# Reading a minibinder's interface with a WG repeat protein

The starting design is a 92-residue helical minibinder that lays its helix 4 across the strands and loops of a WG repeat-containing protein from Campylobacterales. Helix 3 and nearby loops add contacts alongside it. All the structures here are computer models, and the binding outcomes are predictions drawn from them, not measurements.

Target sequence: MARVELNRRWGFIDRSGKFVIEPKFDDAWNFNEGLAGVKLNGKYGFIDKNGEFVIKPNFDDAWYFREGLASVGLNGKIGLIDKSGKFVIKPKFDDAWNFNEGLAGVKLNGKYGFIDKSGKIVIEPIFDDIDY

Starting binder: NKEKRKKVQKEYIEYMKELLKDKGKDGEEVEKVIKKYFKEVEDDENFGEQEVTEEEIQKIAKALKKAGYKLSWKERFKMHKELQDLIARAFQ

The two are predicted to dock like this:
């Protein structure tokens, strides 16, 4: 199933080129790990392959799911959700990067630190910059 | 395939210059970084077939940081999304 844009709306087609999910989204990622991040009425949520919301539109921005987690933006803060839409990391960081070897760089109150995949602070945000 | 890649490259450079215009830097460095990325992938037979990875976006973001452009989460999100969209449109 591939995302396609028609008349500035995103939908999804099968291998024969037929719409499985009609064009209706302001924005869309491809499906990753069974879910697609889609924007409807200015907010991102996540749909299943039937086009039904598993996670209702709520986020200003949402990256796709990778390793069971998705990075999301809400009111200028960054958090992480699981596939049920539950926060593993509540929206509180000013910035967050991808996990590398189990750690992700984060920015809080202008300072840089590191968290693990459970959201535990491993290196307190006290540094002016990091190699993230 | 070359024509599609050149179109994507041109449109992406224009997008990235606009996205980063308020960083107070010369757009010429943005263009240089993007051109280097496209040269690095010019022989990638999977370009346009595979999704652009977060690792590739982070590579571009690191190069931009070295050129004086620190990108926020939202800017990295936008640059990733736009590149994927431009490729999807050109190769669909």
């Amino acid at each position: 199933m591939a995302r396609v844009e028609l008349n500035r709306r995103w939908g999804f087609i099968d291998r024969s080129g037929k719409f499985v999910i009609e064009p209706k989204f302001d924005d869309a990622w491809n499906f990753n790990e069974g879910l697609a991040g889609v924007k409807l009425n200015g907010k991102y949520g996540f749909i299943d392959k039937n086009g039904e919301f598993v996670i209702k539109p709520n986020f200003d921005d949402a990256w796709y799911f990778r390793e069971g987690l998705a990075s999301v933006g809400l009111n200028g803060k960054i958090g992480l959700i699981d596939k049920s839409g539950k926060f593993v990391i509540k929206p509180k960081f000013d910035d967050a990067w991808n996990f590398n070897e189990g750690l992700a760089g984060v920015k809080l109150n202008g300072k840089y630190g590191f968290i693990d995949k459970s959201g535990k602070i491993v290196i307190e945000p006290i540094f002016d910059d990091i190699d993230y | 395939n070359k024509e599609k890649r050149k179109k994507v490259q041109k449109e992406y450079i224009e997008y990235m210059k606009e996205l980063l215009k308020d960083k107070g830097k010369d757009g010429e460095e943005v263009e240089k970084v993007i051109k280097k990325y496209f040269k690095e992938v010019e022989d990638d037979e999977n370009f346009g077939e595979q999704e652009v990875t977060e690792e590739e976006i982070q590579k571009i973001a690191k190069a931009l940081k070295k050129a004086g452009y620190k990108l926020s989460w939202k800017e990295r999100f936008k640059m990733h999304k736009e590149l994927q969209d431009l490729i999807a449109r050109a190769f669909q």

The target offers aromatic side chains, including W29, W63, Y64 and W97, interspersed with charged ones. The binder meets them with W73, F77 and H80 and a series of salt bridges. Each candidate alters the binder and is compared with the working design, initially this starting sequence.

## Polar contacts across the site

We begin with Q to D at position 84, in helix 4. The glutamine rests against target W29 and makes a backbone hydrogen bond to target R3. Against the working design, the prediction is a tie. Aspartate keeps that bond and adds a salt bridge to R3 but leaves W29, so gain and loss may cancel.

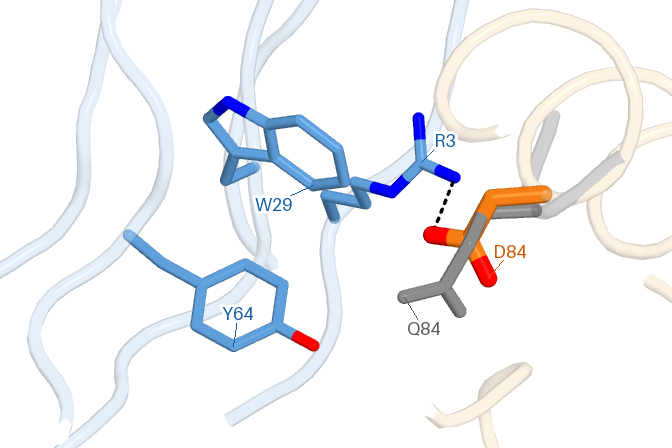
Q to D at position 84 near target R3, W29 and Y64, with the old side chain gray, the new one orange and target residues blue. Only one of the repeated predictions is pictured each time, with dashes for its possible hydrogen bonds; a bond that most other predictions lack is treated as absent in the text.

Next comes E to Q at position 51, a loop residue that touches and hydrogen-bonds to target N30. Were the binder to take this on, we would expect no change in binding. Glutamine bonds to the backbone of N30 and leans on target Y64, suggesting that the charge is dispensable here.

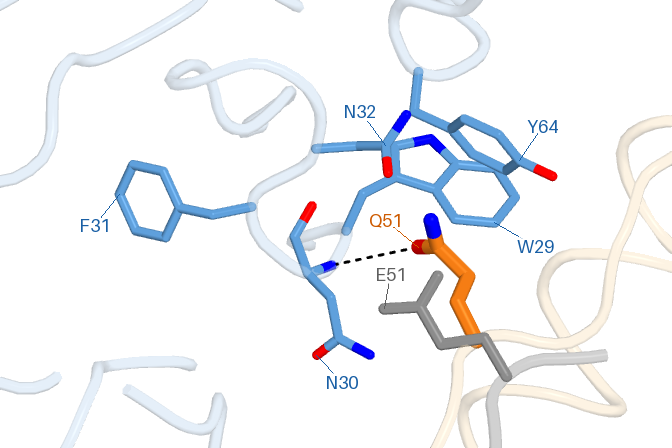
E to Q at position 51, with target W29, N30, N32 and Y64.

Consider E to I at position 55, where helix 3 forms a salt bridge with target R66. I'd call this neutral for predicted binding. Isoleucine finds no steady partner, and binder Q50 replaces binder E51 against target N30. The bridge seems to contribute little, as is common when water competes for both charges.

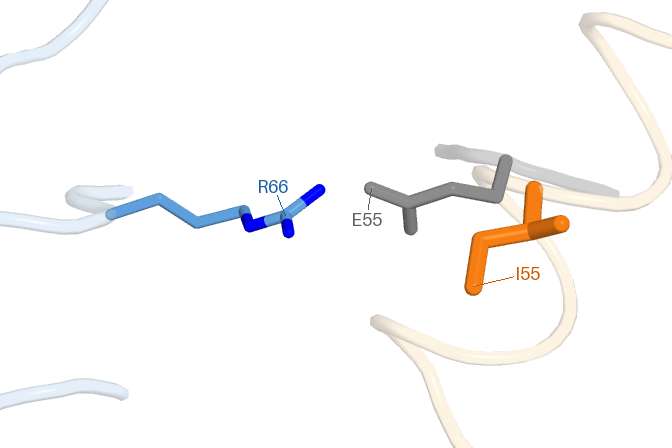
E to I at position 55, beside target R66.

Now take R to Q at position 76, in helix 4. The arginine pairs with target D95, hydrogen-bonds to the backbone of target A96 and lies against target W97. Introducing glutamine greatly decreases predicted affinity. Only its W97 contact survives, the binder shifts, and the salt bridges from binder E55 and K65 break. Arginine's reach and charge probably help fix the whole helix in place.

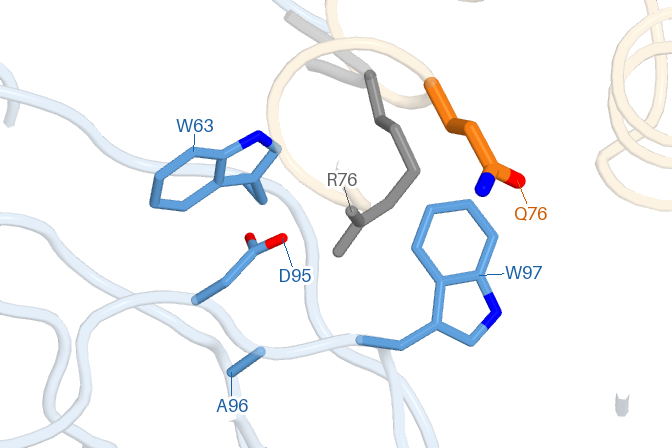
R to Q at position 76, with target W63, D95, A96 and W97.

## Helix 3 and the loop leading into it

The next candidate changes Q to M at position 58, which only grazes target W97 and Y132. This variant should bind on par with the working design. Methionine settles against both rings, a chemically reasonable match, but the extra contact brings no evident benefit.

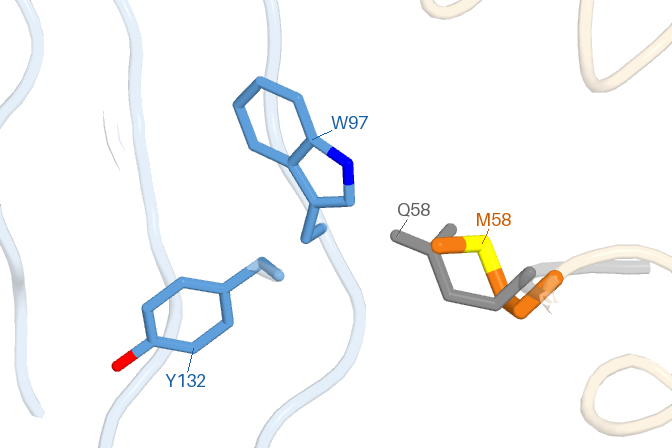
Q to M at position 58, with target W97 and Y132.

T to W at position 53 replaces a loop residue that just brushes target Y64. With it, the binder's modelled hold is essentially unchanged. Tryptophan spreads over target N32, Y64 and R66, so covering more surface does not automatically help.

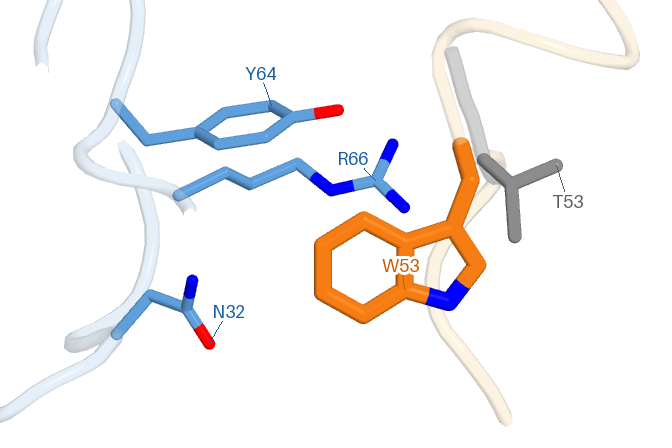
T to W at position 53, with target N32, Y64 and R66.

Then comes E to N at position 54, where glutamate touches target Y64 and N98 and pairs with target R66. The predicted comparison is a draw. Asparagine stays against R66, hydrogen-bonds to N98 and makes a backbone bond to Y64, which may compensate for the lost salt bridge. The working design is still the starting sequence.

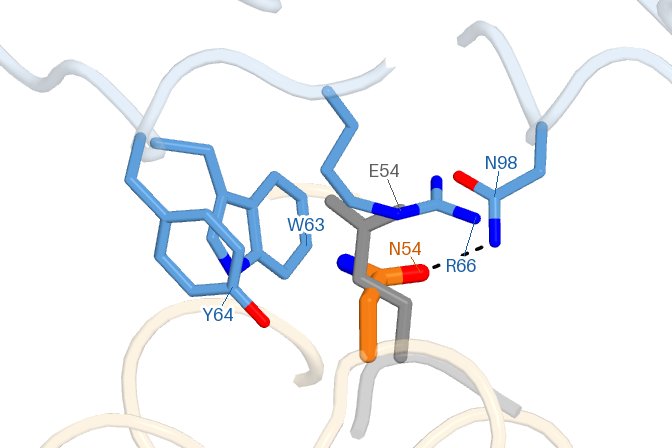
E to N at position 54, with target W63, Y64, R66 and N98.

## The face of helix 4 and its neighbours

One candidate combines W to L at position 73, R to I at 76, F to N at 77 and K to D at 81. Binder W73 nestles among target D61, W63, S71, V72, G73 and I78, hydrogen-bonding to S71 and, through its backbone, to target D95. Binder R76 pairs with D95, F77 sits among target W29, Y44, D61, A62 and W63, and K81 pairs with target D27.

Were the binder to take on all four, we would expect a large loss of binding. The model cannot place it with confidence, so there are no new contacts to read. Removing two aromatic rings and two positive charges plausibly dismantles the interface, though we cannot apportion the damage.

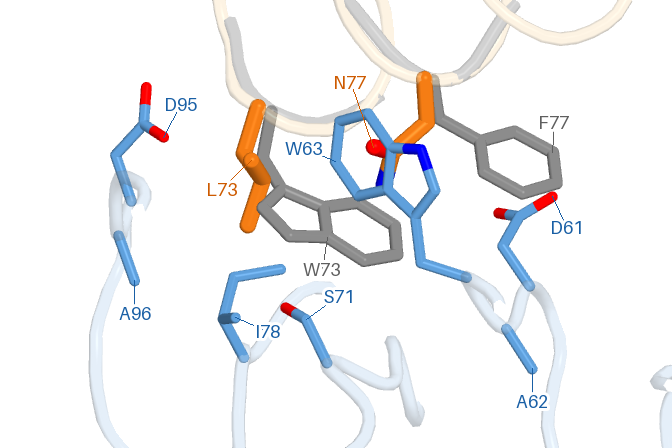
W to L at position 73 and F to N at 77, overlaid on the earlier pose, with target D61, W63, S71 and I78.

Back in the loop, try T to S at position 53, again starting from a glancing contact with target Y64. I'd call this neutral in the prediction. Serine is just as marginal a partner, and with both small and large residues tolerated, this position appears permissive.

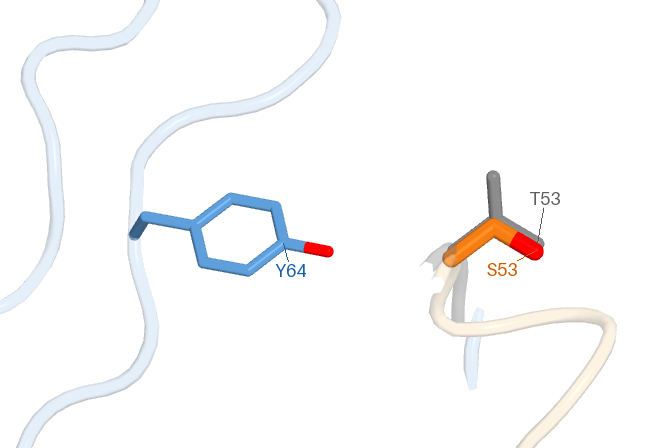
T to S at position 53, beside target Y64.

Next is D to E at position 85. The aspartate pairs with target R3 and touches target W10, while lying close to the similarly charged target D27. Introducing glutamate lowers predicted affinity. It keeps all these relationships, including the repulsive one, while binder Q84 loses its bond to R3 and binder R89 its bridge to target E5. The longer acid may disturb its neighbours without relieving the charge conflict.

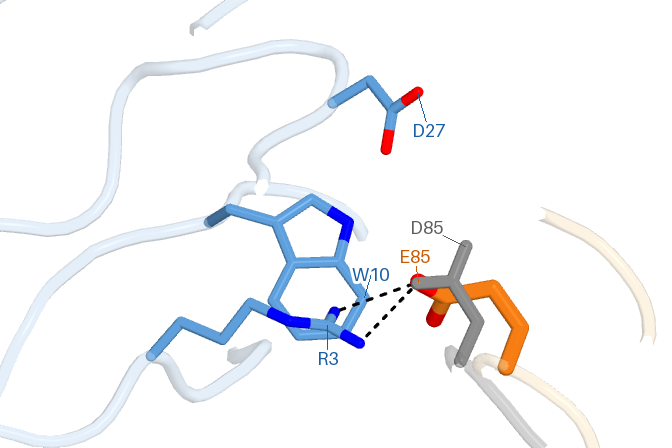
D to E at position 85, with target R3, W10 and D27.

E to W at position 55 again replaces the salt-bridge partner of target R66. The variant will presumably bind about as well as the working design. Tryptophan lies against the arginine, but since isoleucine does as well without a steady contact, that interaction probably matters little.

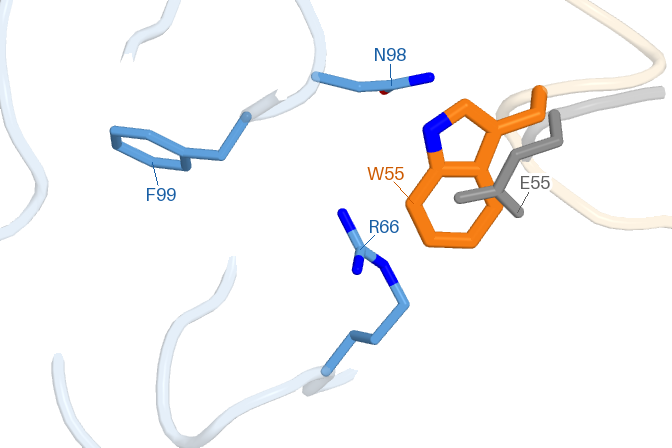
E to W at position 55, with target R66, N98 and F99.

Now combine E to D at position 55, K to R at 65, K to E at 81 and R to I at 89. The original residues form salt bridges with target R66, D129, D27 and E5, respectively. Binder K81 also lies along target W29 and bonds to the backbone of target A28, near target R3.

With these changes, the predicted hold loosens drastically, and no reliable binding position emerges. An acid at 81 would face the acidic D27, a feature shared with the earlier four-change candidate. That makes charge reversal a suspect, but it is never tested alone.

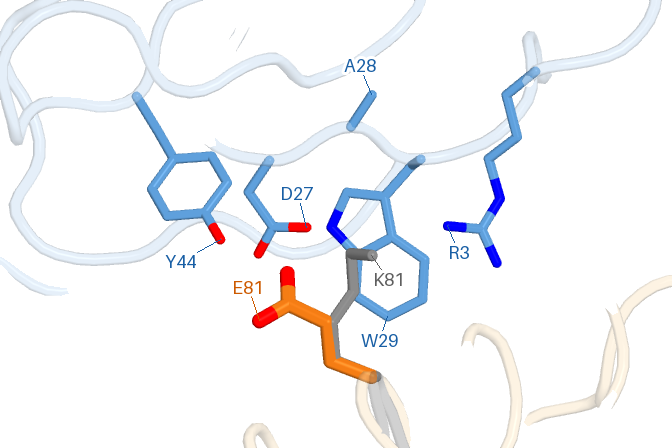
K to E at position 81, overlaid on the earlier pose, with target R3, D27, A28 and W29.

Take K to N at position 65. The lysine pairs with target D129, bonds to the backbone of target I130 and rests on target Y132. The computed result is level with the working design. Asparagine gives up all of this and merely skims target W97, so these contacts appear expendable, perhaps because binder K70 also pairs with D129.

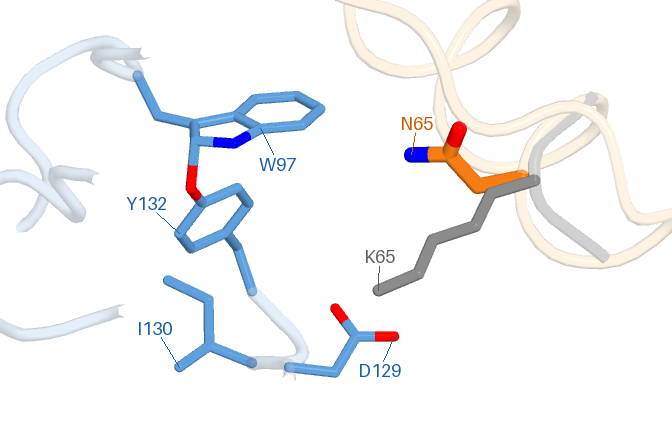
K to N at position 65, with target W97, D129, I130 and Y132.

H to F at position 80 alters a residue that sits among target W29, W63 and Y64 and hydrogen-bonds to W63. Were the binder to adopt it, predicted binding would weaken. Phenylalanine touches the same rings but cannot make that bond, which likely explains the loss. Even aromatic surroundings can call for a polar ring.

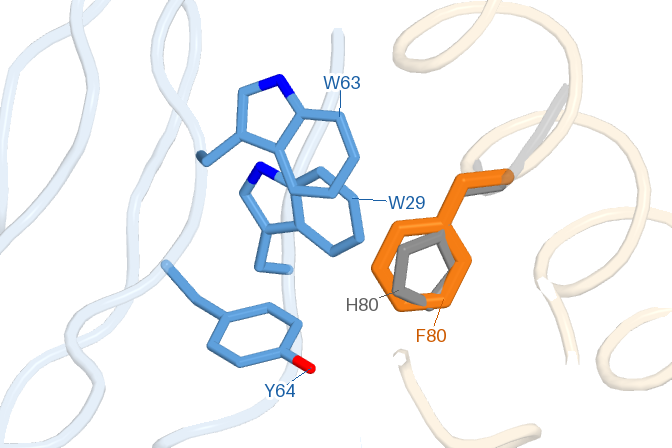
H to F at position 80, with target W29, W63 and Y64.

## The patches around target R3 and W63

Consider D to N at position 85, where the acid touches target W10 between the positive R3 and negative D27 of the target. I'd call this a predicted winner. Asparagine keeps the W10 contact and hydrogen-bonds to both R3 and D27. Elsewhere, binder E51 gains a salt bridge to R3 and binder Q92 bonds to the backbone of target E5.

The likely lesson is that a neutral amide can serve two oppositely charged neighbours, whereas either acid attracts one and repels the other. N85 is carried into the working design.

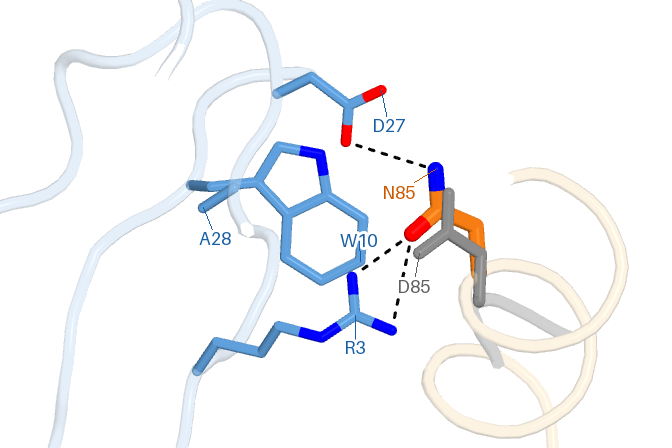
D to N at position 85, with target R3, W10, D27 and A28.

On this background we revisit Q to D at position 84, where glutamine still touches target W29 and makes a backbone bond to target R3. Introducing it leaves predicted affinity about the same. Aspartate keeps both contacts and pairs with R3, but binder E51 loses its own bridge to R3. One partner may simply displace another, and the change is not kept.

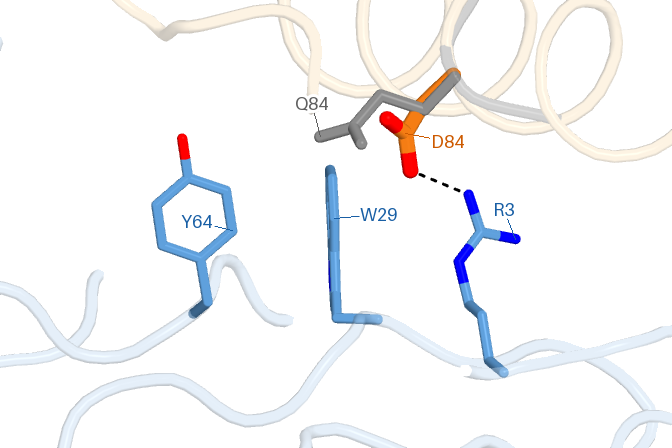
Q to D at position 84 in the N85 design, with target R3, W29 and Y64.

The next candidate joins E to Q at position 51, E to F at 54, S to N at 72 and Q to D at 84. Binder E51 contacts target R3 and N30, while E54 lies among target W63, Y64, R66 and N98, paired with R66. Binder S72 scarcely reaches target D95, and Q84 meets target R3 and W29.

This variant is expected to bind more strongly than the working design. Q51 now lies against target W29, N30 and Y64, bonding to target N32 and the N30 backbone. F54 fills the glutamate's place, N72 remains marginal and D84 pairs with R3.

A phenyl ring suits the aromatic surroundings of position 54, and removing the acid at 51 may leave R3 free for D84. Both are inferences, since no candidate isolates the source of the gain. All four changes are carried forward.

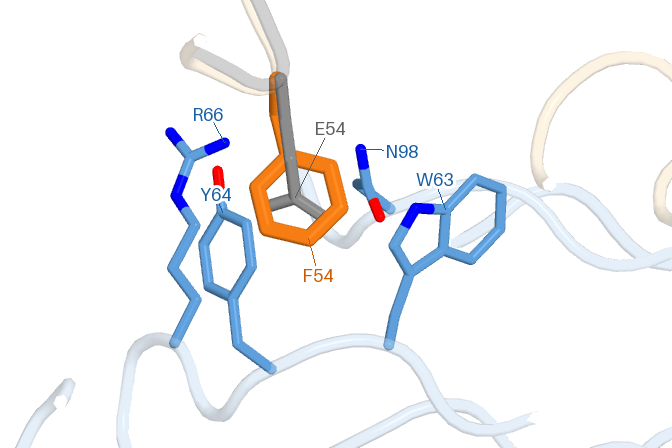
E to F at position 54, with target W63, Y64, R66 and N98.

A to V at position 88 enlarges a residue that touches target W10. With it, the predicted hold stays much the same. Valine also reaches target R3, apparently to little effect, so alanine remains.

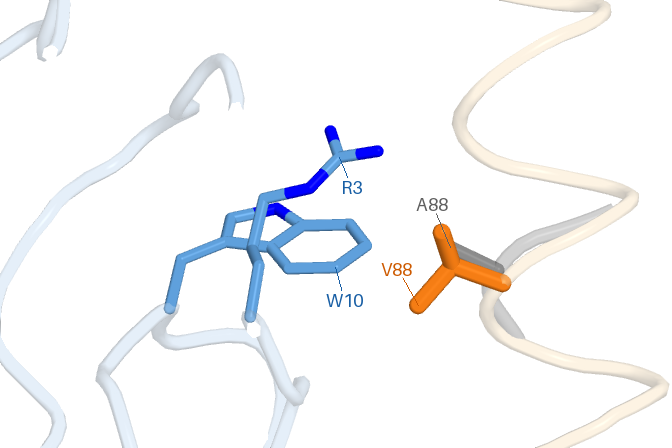
A to V at position 88, with target R3 and W10.

Now take F to T at position 54, E to Q at 55, R to A at 76 and F to H at 77. Binder F54 lies among target W63, Y64, R66 and N98, and E55 pairs with R66. Binder R76 engages target W63, D95, A96 and W97, while F77 fills the site lined by target W29, Y44 and W63.

Here the predicted advantage goes to the working design, by a wide margin. T54 bonds to R66 but leaves W63, and Q55 hardly reaches R66. At binder position 76, alanine keeps only W63, and H77 loses W29 and Y44 despite bonding to the backbone of target A62. Losing the arginine probably contributes, given the earlier result with glutamine, but the individual effects cannot be separated.

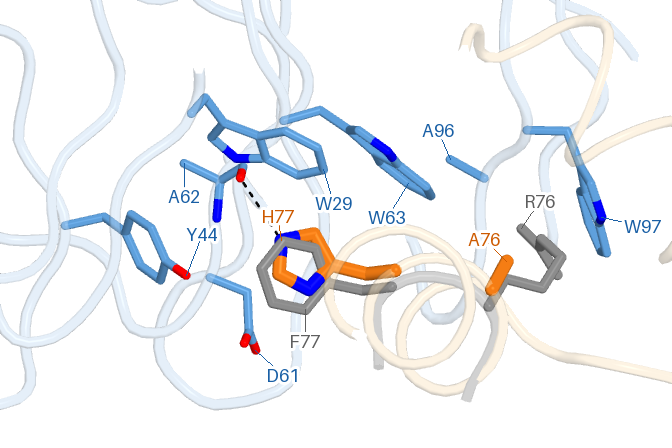
F to H at position 77 and R to A at 76, with target W29, Y44, W63, A96 and W97.

## The interface as a whole

The best design carries Q51, F54, N72, D84 and N85. It is predicted to bind far better than the starting design, with a confidently modelled interface.

Final binder: NKEKRKKVQKEYIEYMKELLKDKGKDGEEVEKVIKKYFKEVEDDENFGEQQVTFEEIQKIAKALKKAGYKLNWKERFKMHKELDNLIARAFQ

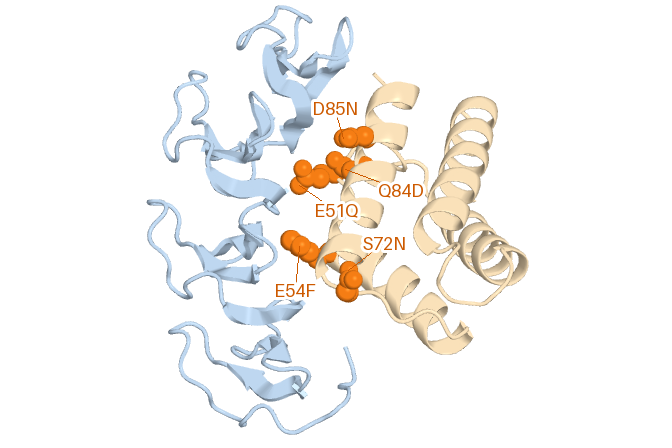
The final complex, with the target pale blue, the binder pale orange and side chains that differ from the start as orange spheres.

The predictions favor an interface carried by binder helix 4. It needs a long, positive arginine at 76 for target D95 and A96, a hydrogen-bonding histidine at 80 for target W63, and a neutral amide at 85 between target R3 and D27. Large aromatics at 73 and 77 and lysine at 81 also look worth preserving, though that evidence comes from combined changes. Likewise, Q51, F54, N72 and D84 are favored only as a set.

Binder positions 53, 55, 58, 65 and 88 tolerate the single changes tried, with no predicted reward for added bulk. The models argue against shortening and neutralizing R76, removing the hydrogen bond at 80, stripping the central aromatic rings, or placing an acid next to target D27.